Client: The target is a KTSC domain-containing protein from Edaphobacter: MPSSVIASMQYDAQKRTLTILYRGKRGAYRYYNVTPEEYDAFRTAPSKGAYLNETFKARQHPYERLNSSHFIHLVK

The starting nanobody is: QVQLQESGGGLVQAGGSLRLSCAASGYTSGYALFGWYRQAPGKEREFVAAINLNGNPDYADSVKGRFTISRDNAKNTVYLQMNSLKPEDTAVYYCAAVGPGGGSSFYWGQGTQVTVSS

Folding the sequences together gives this model.
């Protein structure tokens, strides 16, 4: 799934989490409470970057910015 | 404890090939994502390639067609096959990994030097 912003995505259906690795300095983010239907819509979007900014972020899923290992912060 | 150990770097002539490896420890279930980034002296770190648990790869435009990322889930190891190397590929290459589940799990390796001579 190529994108100029998103490097890779991994969905975990049991935990309902979507993990996104970004190409740039953002690193990785883990989004919670993502349904399989929401992930399927994101996965199949014509532009993953546009979908992220216009649709996915608007749903305001709880998320965690994953930095190097010393803290775990759950950020809404 | 998660550790990422890169190997396979070195000095190679332009047009040559190298294969980088990054072995990840700490989780018995598979890592969600692996990535390779690189940083040349005086430049910002830039994205090279990434691969998810399903094996779907992605690449920076500057390396498409020359580099191939792959992973061995049984060994929790990610590889970067680098072909048709150019002097512009000279950099320290860093492995990145995101763990399988809840809790913070984004990790960097220490880096391996790749030097491509003209």
């Amino acid at each position: 799934m190529p994108s100029s912003v998103i490097a890779s995505m991994q969905y975990d259906a049991q935990k309902r989490t979507l993990t996104i690795l970004y190409r740039g300095k953002r690193g990785a983010y883990r989004y919670y409470n993502v349904t399989p239907e929401e992930y399927d819509a994101f996965r199949t979007a014509p532009s993953k970057g546009a979908y992220l900014n216009e649709t996915f972020k608007a749903r305001q899923h709880p998320y965690e910015r994953l930095n190097s290992s010393h803290f775990i912060h759950l950020v809404k | 404890q998660v550790q990422l150990q890169e190997s396979g770097g070195g000095l190679v002539q332009a047009g040559g090939s190298l294969r980088l490896s990054c072995a990840a420890s700490g989780y018995t279930s598979g890592y969600a994502l692996f990535g390779w980034y690189r940083q040349a002296p005086g430049k910002e770190r830039e994205f090279v390639a990434a691969i998810n648990l399903n094996g779907n790869p992605d690449y920076a435009d500057s390396v498409k067609g020359r580099f191939t990322i792959s992973r061995d889930n049984a060994k929790n190891t990610v590889y970067l096959q680098m072909n048709s190397l150019k002097p512009e590929d000279t950099a320290v290459y860093y492995c990145a990994a995101v763990g399988p589940g809840g809790g913070s799990s984004f990790y960097w390796g220490q880096g391996t030097q790749v030097t491509v001579s003209s």

Where do they meet?

Consultant: Mainly on the target's strands, around Ala7 to Gln10, Thr19, Leu21, Ala28 and Arg30, and at its loop residue Arg23. All three nanobody CDR loops and some framework residues take part. Numbering is sequential along each chain. All structures and outcomes here are computed predictions, untested by experiment.

Client: In CDR1, Ser29 has no steady contact, while Leu33 rests against target Ser8, Met9, Gln10, Thr19 and Leu21. Do Ser29Gly and Leu33Ile compromise recognition?

Consultant: No, predicted recognition improves, and this becomes the working design. Ile33 keeps those partners and Gly29 stays free. Binder Val98 now meets target Ala28, and the binder's Gly103 backbone hydrogen-bonds to target Glu64. Beta-branched isoleucine may fit the strands better, but neither replacement is tested alone.

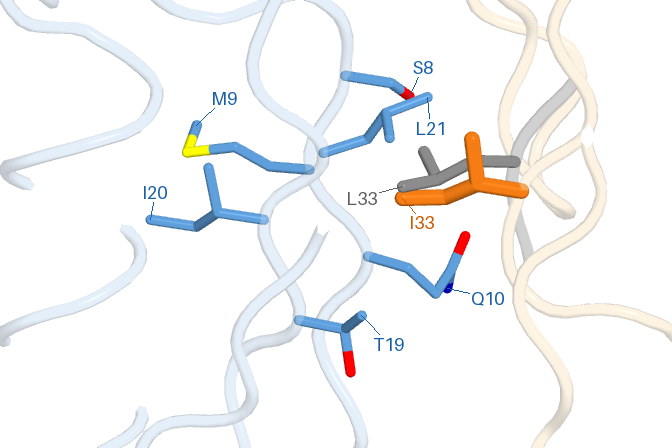
Leu33Ile near target Ser8, Met9, Gln10, Thr19 and Leu21, with the old side chain gray, the new orange and the target blue. In every panel, a dashed line is a polar contact in that particular model; the discussion ignores those that don't recur across predictions.

Client: Binder Ala32 touches target Gln10, Tyr59 bonds through its backbone to target Arg23, and Phe106 lies against target Leu21, Gly27, Ala28, Leu66 and Ser68. Are Ala32Val, Tyr59Glu and Phe106His likely to reinforce the interaction?

Consultant: No, likely severely undermined. No reliable binding arrangement emerges. Polar histidine may suit that greasy patch poorly, though the other replacements could contribute.

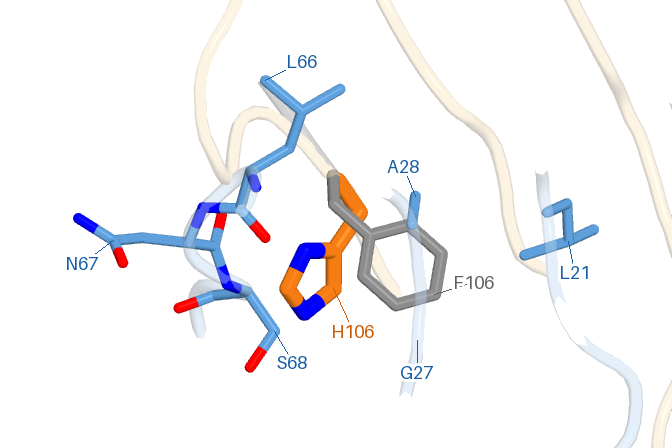
Phe106His overlaid on the earlier pose, near target Leu21, Ala28 and Leu66.

Client: Ser104 in CDR3 hydrogen-bonds to the target's Asn67 backbone. Is Ser104Gly an upgrade?

Consultant: No, more of a predicted sidegrade, so serine stays. The loop's backbone gains bonds to target Arg30 and Thr17 but loses its bond to target Glu64, perhaps an even trade.

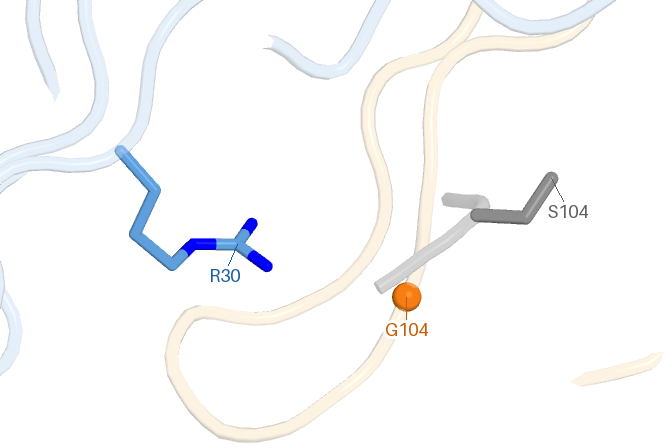
Ser104Gly near target Arg30, with the old binder overlaid on the new pose.

Client: Pro100 in CDR3 bonds through its backbone to target Arg30. Sort Pro100Ser: stronger binder, weaker binder or no change?

Consultant: Stronger binder, as modelled, and it joins the working design. Ser100 only grazes target Arg30, but binder Ser104 now bonds to that arginine, while the bond to target Glu64 goes. Removing proline's rigid ring may let the loop settle better.

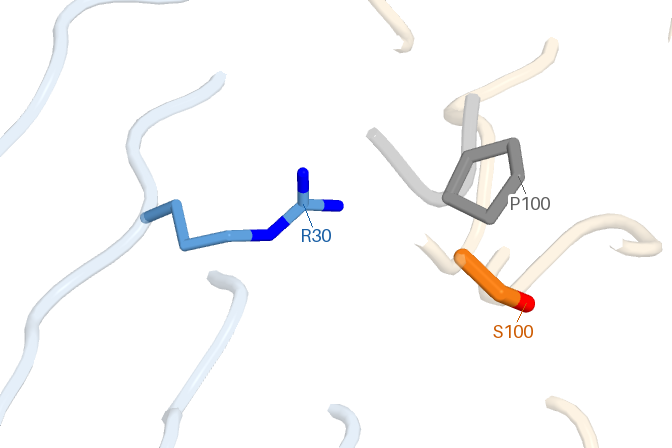
Pro100Ser beside target Arg30.

Client: With binder Ser104 now bonded to target Arg30, does Ser104Gly compromise recognition?

Consultant: Yes, predicted recognition is badly compromised. Gly104 holds no steady contact, the binder shifts, and its Asp58 leaves target Pro2. In this particular background, another glycine may make the loop too loose.

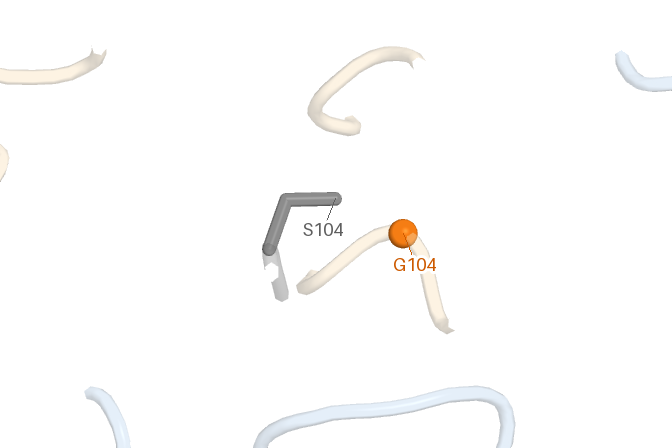
Ser104Gly, with the old binder overlaid on the new pose.

Client: The binder's Tyr59 backbone and Ser104 hold target Arg23 and Arg30 respectively, and its Phe106 covers the target's Leu21 patch. Are Tyr59Phe, Ser104Trp and Phe106Leu likely to reinforce the interaction?

Consultant: No, likely greatly undermined, with no dependable placement. Leucine may underfill the patch, or bulky tryptophan may crowd the loop; this mutant cannot separate the causes.

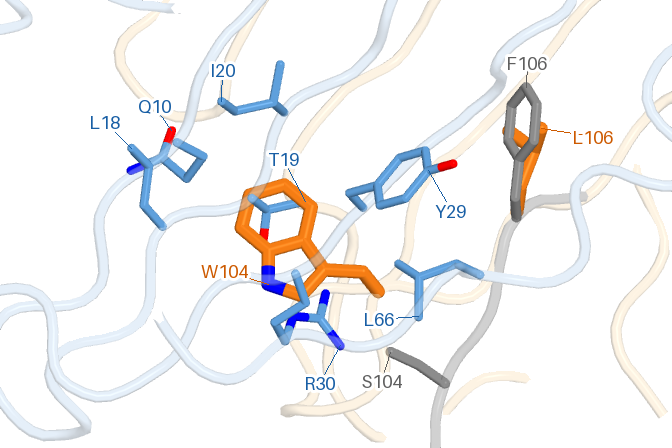
Phe106Leu and Ser104Trp overlaid on the earlier pose, near target Thr19, Arg30 and Leu66.

Client: Asn52 in CDR2 bonds to the target's Met9 backbone and touches its Gln10. The binder's Gly101 backbone bonds to target Arg30. Is Asn52Asp with Gly101Leu an upgrade?

Consultant: No, a large predicted downgrade. Leu101 keeps the backbone bond, but Asp52 barely reaches the strand, and binder Asp58 and Ser104 lose contacts. Aspartate lacks asparagine's hydrogen-bond donor, a plausible cause, although leucine may contribute.

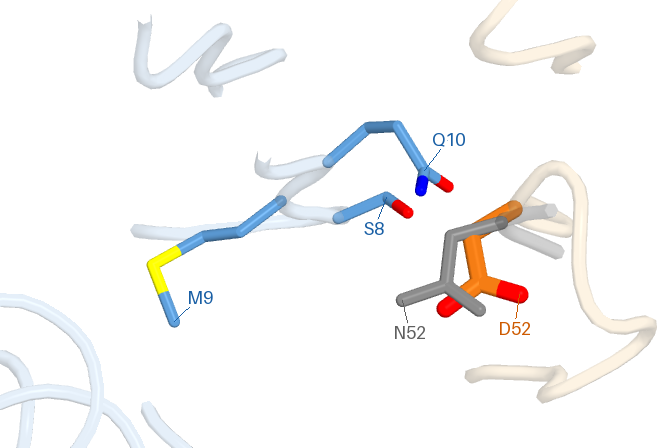
Asn52Asp beside target Ser8, Met9 and Gln10.

Client: Val98 in CDR3 sits against target Ala28. Which bin takes Val98Ile: stronger, weaker or unchanged?

Consultant: Weaker binder, by prediction. Ile98 touches target Leu21 as well, but other binder contacts with target Thr19, Tyr22 and Pro2 disappear. The extra carbon may wedge the surfaces apart.

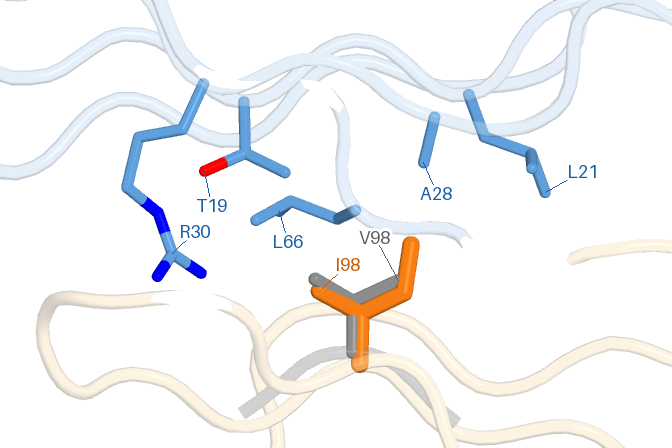
Val98Ile near target Thr19, Leu21 and Ala28.

Client: Binder Leu53 touches and backbone-bonds to target Gln10, Ser105 brushes target Leu66 and Asn67, and Phe106 covers its patch. Do Leu53Glu, Ser105His and Phe106Leu compromise recognition?

Consultant: Yes, severely in the prediction, which finds no convincing complex. Phe106Leu is again a suspect, but swapping the packed Leu53 for a charged residue could also hurt.

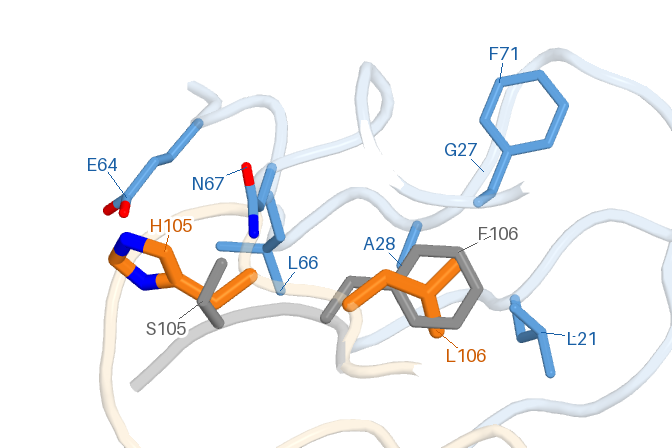
Phe106Leu and Ser105His overlaid on the earlier pose, near target Leu21, Leu66 and Asn67.

Client: Binder Gly101 backbone-bonds to target Arg30, and Gly102 skims target Lys15 and Arg30. Are Gly101Ser and Gly102Thr likely to reinforce the interaction?

Consultant: No, likely left as is, so the glycines stay. Ser101 keeps the bond, which needs no side chain, and Thr102 has no steady partner. Binder Ser104 loses its bond to target Arg30, suggesting that bond is dispensable.

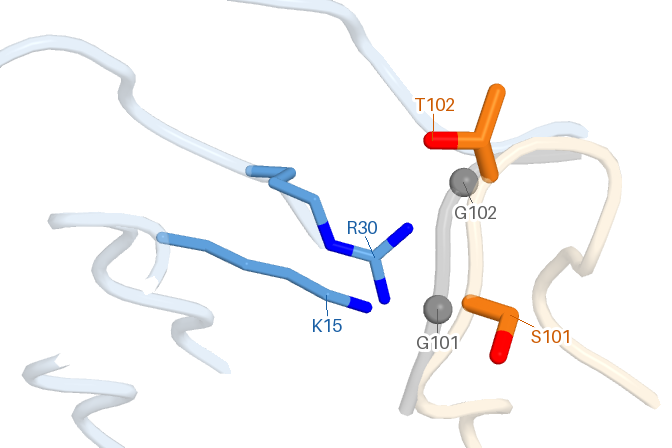
Gly101Ser and Gly102Thr near target Lys15 and Arg30.

Client: Binder Asn52 still holds the target's Met9 backbone. Is Asn52Thr alone an upgrade?

Consultant: No, a steep predicted downgrade. Thr52 only grazes the strand, binder Ile33 loses target Met9 and Thr19, and binder Ala50 loses target Ala7. Threonine is probably too short to replace the amide's bond, which seems to seat the neighbouring side chains.

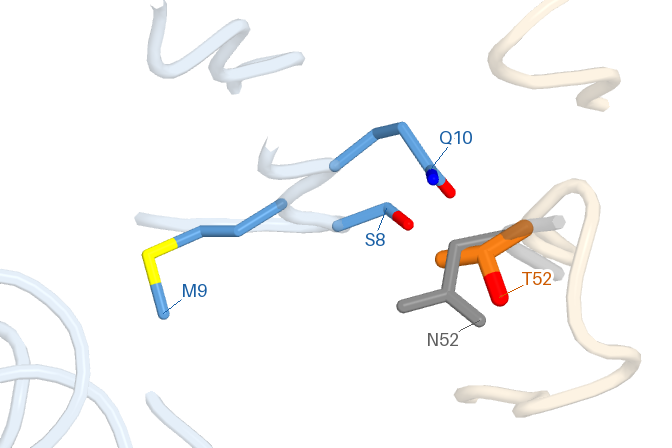
Asn52Thr beside target Ser8, Met9 and Gln10.

Client: Binder Ser105 lightly meets target Leu66 and Asn67. Sort Ser105Gln: stronger, weaker or no change?

Consultant: No change is expected, and it is set aside. Gln105 lies against target Asn67 and bonds to its backbone, but ordering a long polar side chain may cancel the gain.

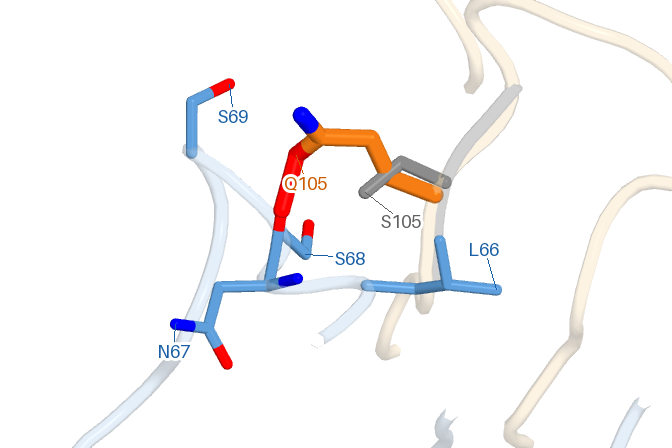
Ser105Gln near target Leu66, Asn67 and Ser68.

Client: In CDR2, Ala50 sits on target Ala7 and Ile51 brushes target Ser8, while CDR3's Ser100 grazes target Arg30. Do Ala50Met, Ile51Leu and Ser100Thr compromise recognition?

Consultant: Yes, modelled recognition suffers greatly, leaving no trustworthy arrangement. Methionine may not fit where two alanines meet, though its effect is not isolated.

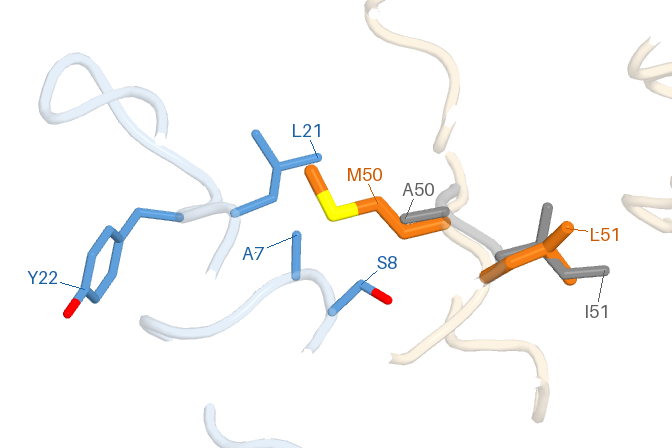
Ala50Met and Ile51Leu overlaid on the earlier pose, near target Ala7 and Ser8.

Client: Binder Gly30 has no steady partner, Ala32 touches target Gln10, and Asp58 touches target Pro2 and forms a salt bridge with target Arg23. Are Gly30Pro, Ala32Leu and Asp58Asn likely to reinforce the interaction?

Consultant: Yes, likely reinforced, and all three enter the working design. Pro30 stays free, Leu32 spans target Gln10 and Thr19, and Asn58 hydrogen-bonds to target Arg23 and the target backbone at Ile6 and Ala7. Binder Asn54 and Gly103 gain bonds to target Gln10 and Glu64 respectively, while Ser104 releases target Arg30. The amide's donor, broader packing or a stiffer CDR1 could each help.

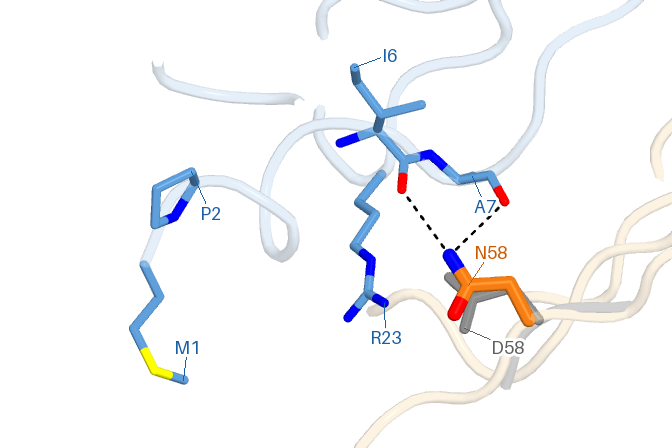
Asp58Asn near target Pro2, Ile6, Ala7 and Arg23.

Client: Binder Ile33 covers target Ser8 to Gln10 and Leu21, Val98 meets target Leu21 and Ala28, and Gly102 skims target Arg30 and Glu64. Are Ile33Pro, Val98Leu and Gly102Asn an upgrade?

Consultant: No, a major predicted downgrade, without a credible placement. Proline may distort CDR1, and leucine may crowd position 98 as isoleucine seems to.

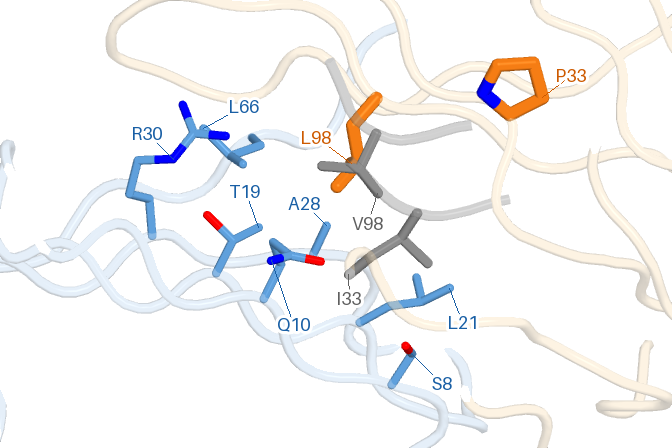
Val98Leu and Ile33Pro overlaid on the earlier pose, near target Gln10, Leu21 and Ala28.

Client: Binder Gly103 backbone-bonds to target Glu64, Ser104 touches target Ser68, and Phe106 covers its patch while pairing backbones with target Leu66. Sort Gly103Asn, Ser104Trp and Phe106Thr together: stronger, weaker or unchanged?

Consultant: A much weaker binder is predicted. The nanobody shifts, Asn103 has no steady contact, Trp104 takes target Leu66, and Thr106 merely brushes target Leu74. Losing the aromatic ring plausibly removes an anchor, though all three could matter.

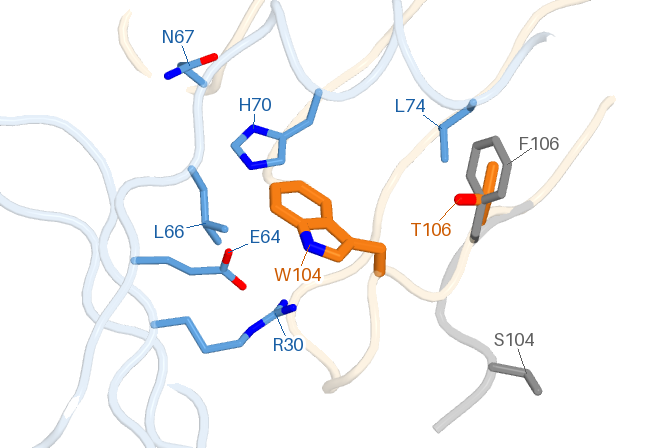
Phe106Thr and Ser104Trp near target Leu66 and Leu74, with the old binder overlaid on the new pose.

Client: With binder Ser104 resting on target Ser68, does Ser104Gly compromise recognition?

Consultant: No, predicted recognition is unaffected, and serine stays. Gly104 makes a backbone bond with the target's Leu66 backbone. Perhaps the added CDR1 and CDR2 contacts now make a looser CDR3 tolerable.

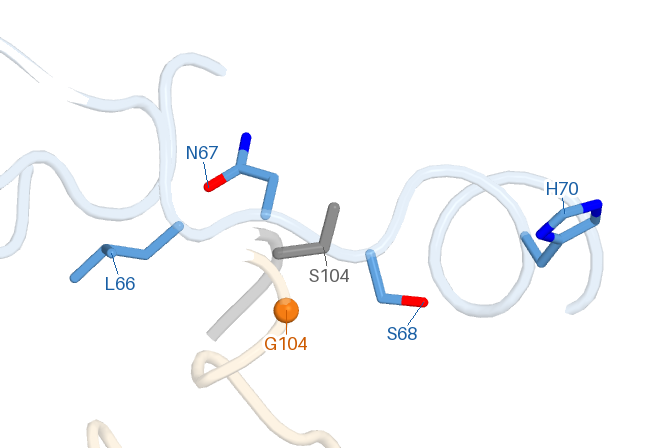
Ser104Gly near target Leu66, Asn67 and Ser68.

Client: Pro57 in CDR2 has no lasting target contact. Is Pro57Thr likely to reinforce the interaction?

Consultant: No, likely left as is, so proline stays. Thr57 finds no partner either, which probably explains the indifference.

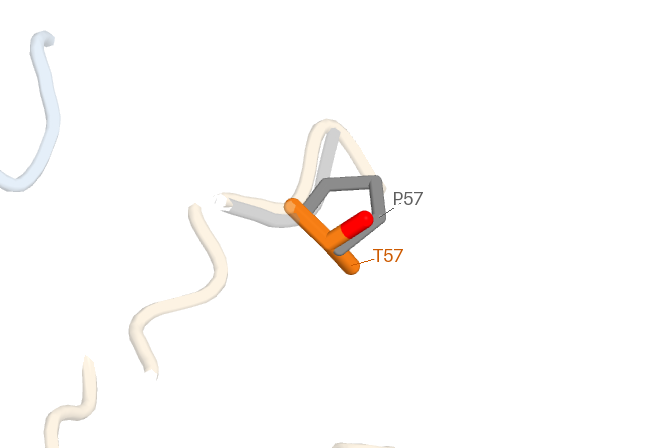
Pro57Thr in the binder.

Client: Which design is best overall?

Consultant: The one carrying Ser29Gly, Gly30Pro, Ala32Leu, Leu33Ile, Asp58Asn and Pro100Ser, predicted to be far better than the start: QVQLQESGGGLVQAGGSLRLSCAASGYTGPYLIFGWYRQAPGKEREFVAAINLNGNPNYADSVKGRFTISRDNAKNTVYLQMNSLKPEDTAVYYCAAVGSGGGSSFYWGQGTQVTVSS

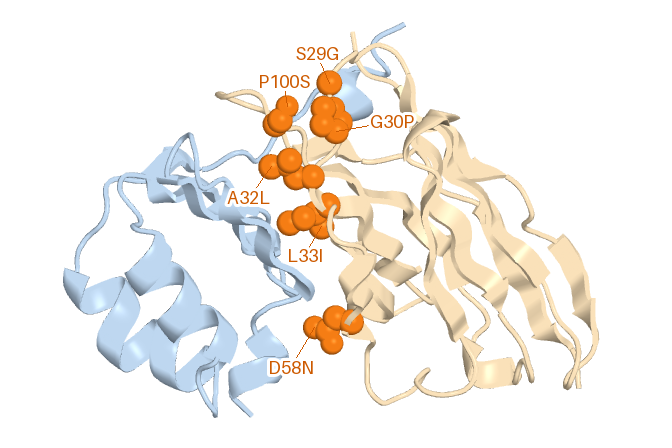
The final complex, with the target pale blue, the binder pale orange and the changed side chains as orange spheres.

Client: What does this target want from a binder?

Consultant: The predictions favor aliphatic side chains at binder positions 32 and 33, over target Gln10, Thr19 and Leu21, and asparagines at 52 and 58 to bond with the target's backbone. The evidence is clearest for Asn52. Framework Tyr37 and Phe47 lie against target Arg23.

In CDR3 they favor compact Val98, serine over proline at 100, a backbone that engages target Arg30, and aromatic Phe106 on the target's Leu21, Ala28 and Leu66 patch, although Phe106 is never replaced alone. They argue against losing the amide at 52 or enlarging 98 and, less certainly, against bulk at 50 or 104 and proline at 33. Glycine at 104 is neutral or very harmful depending on the rest of the binder.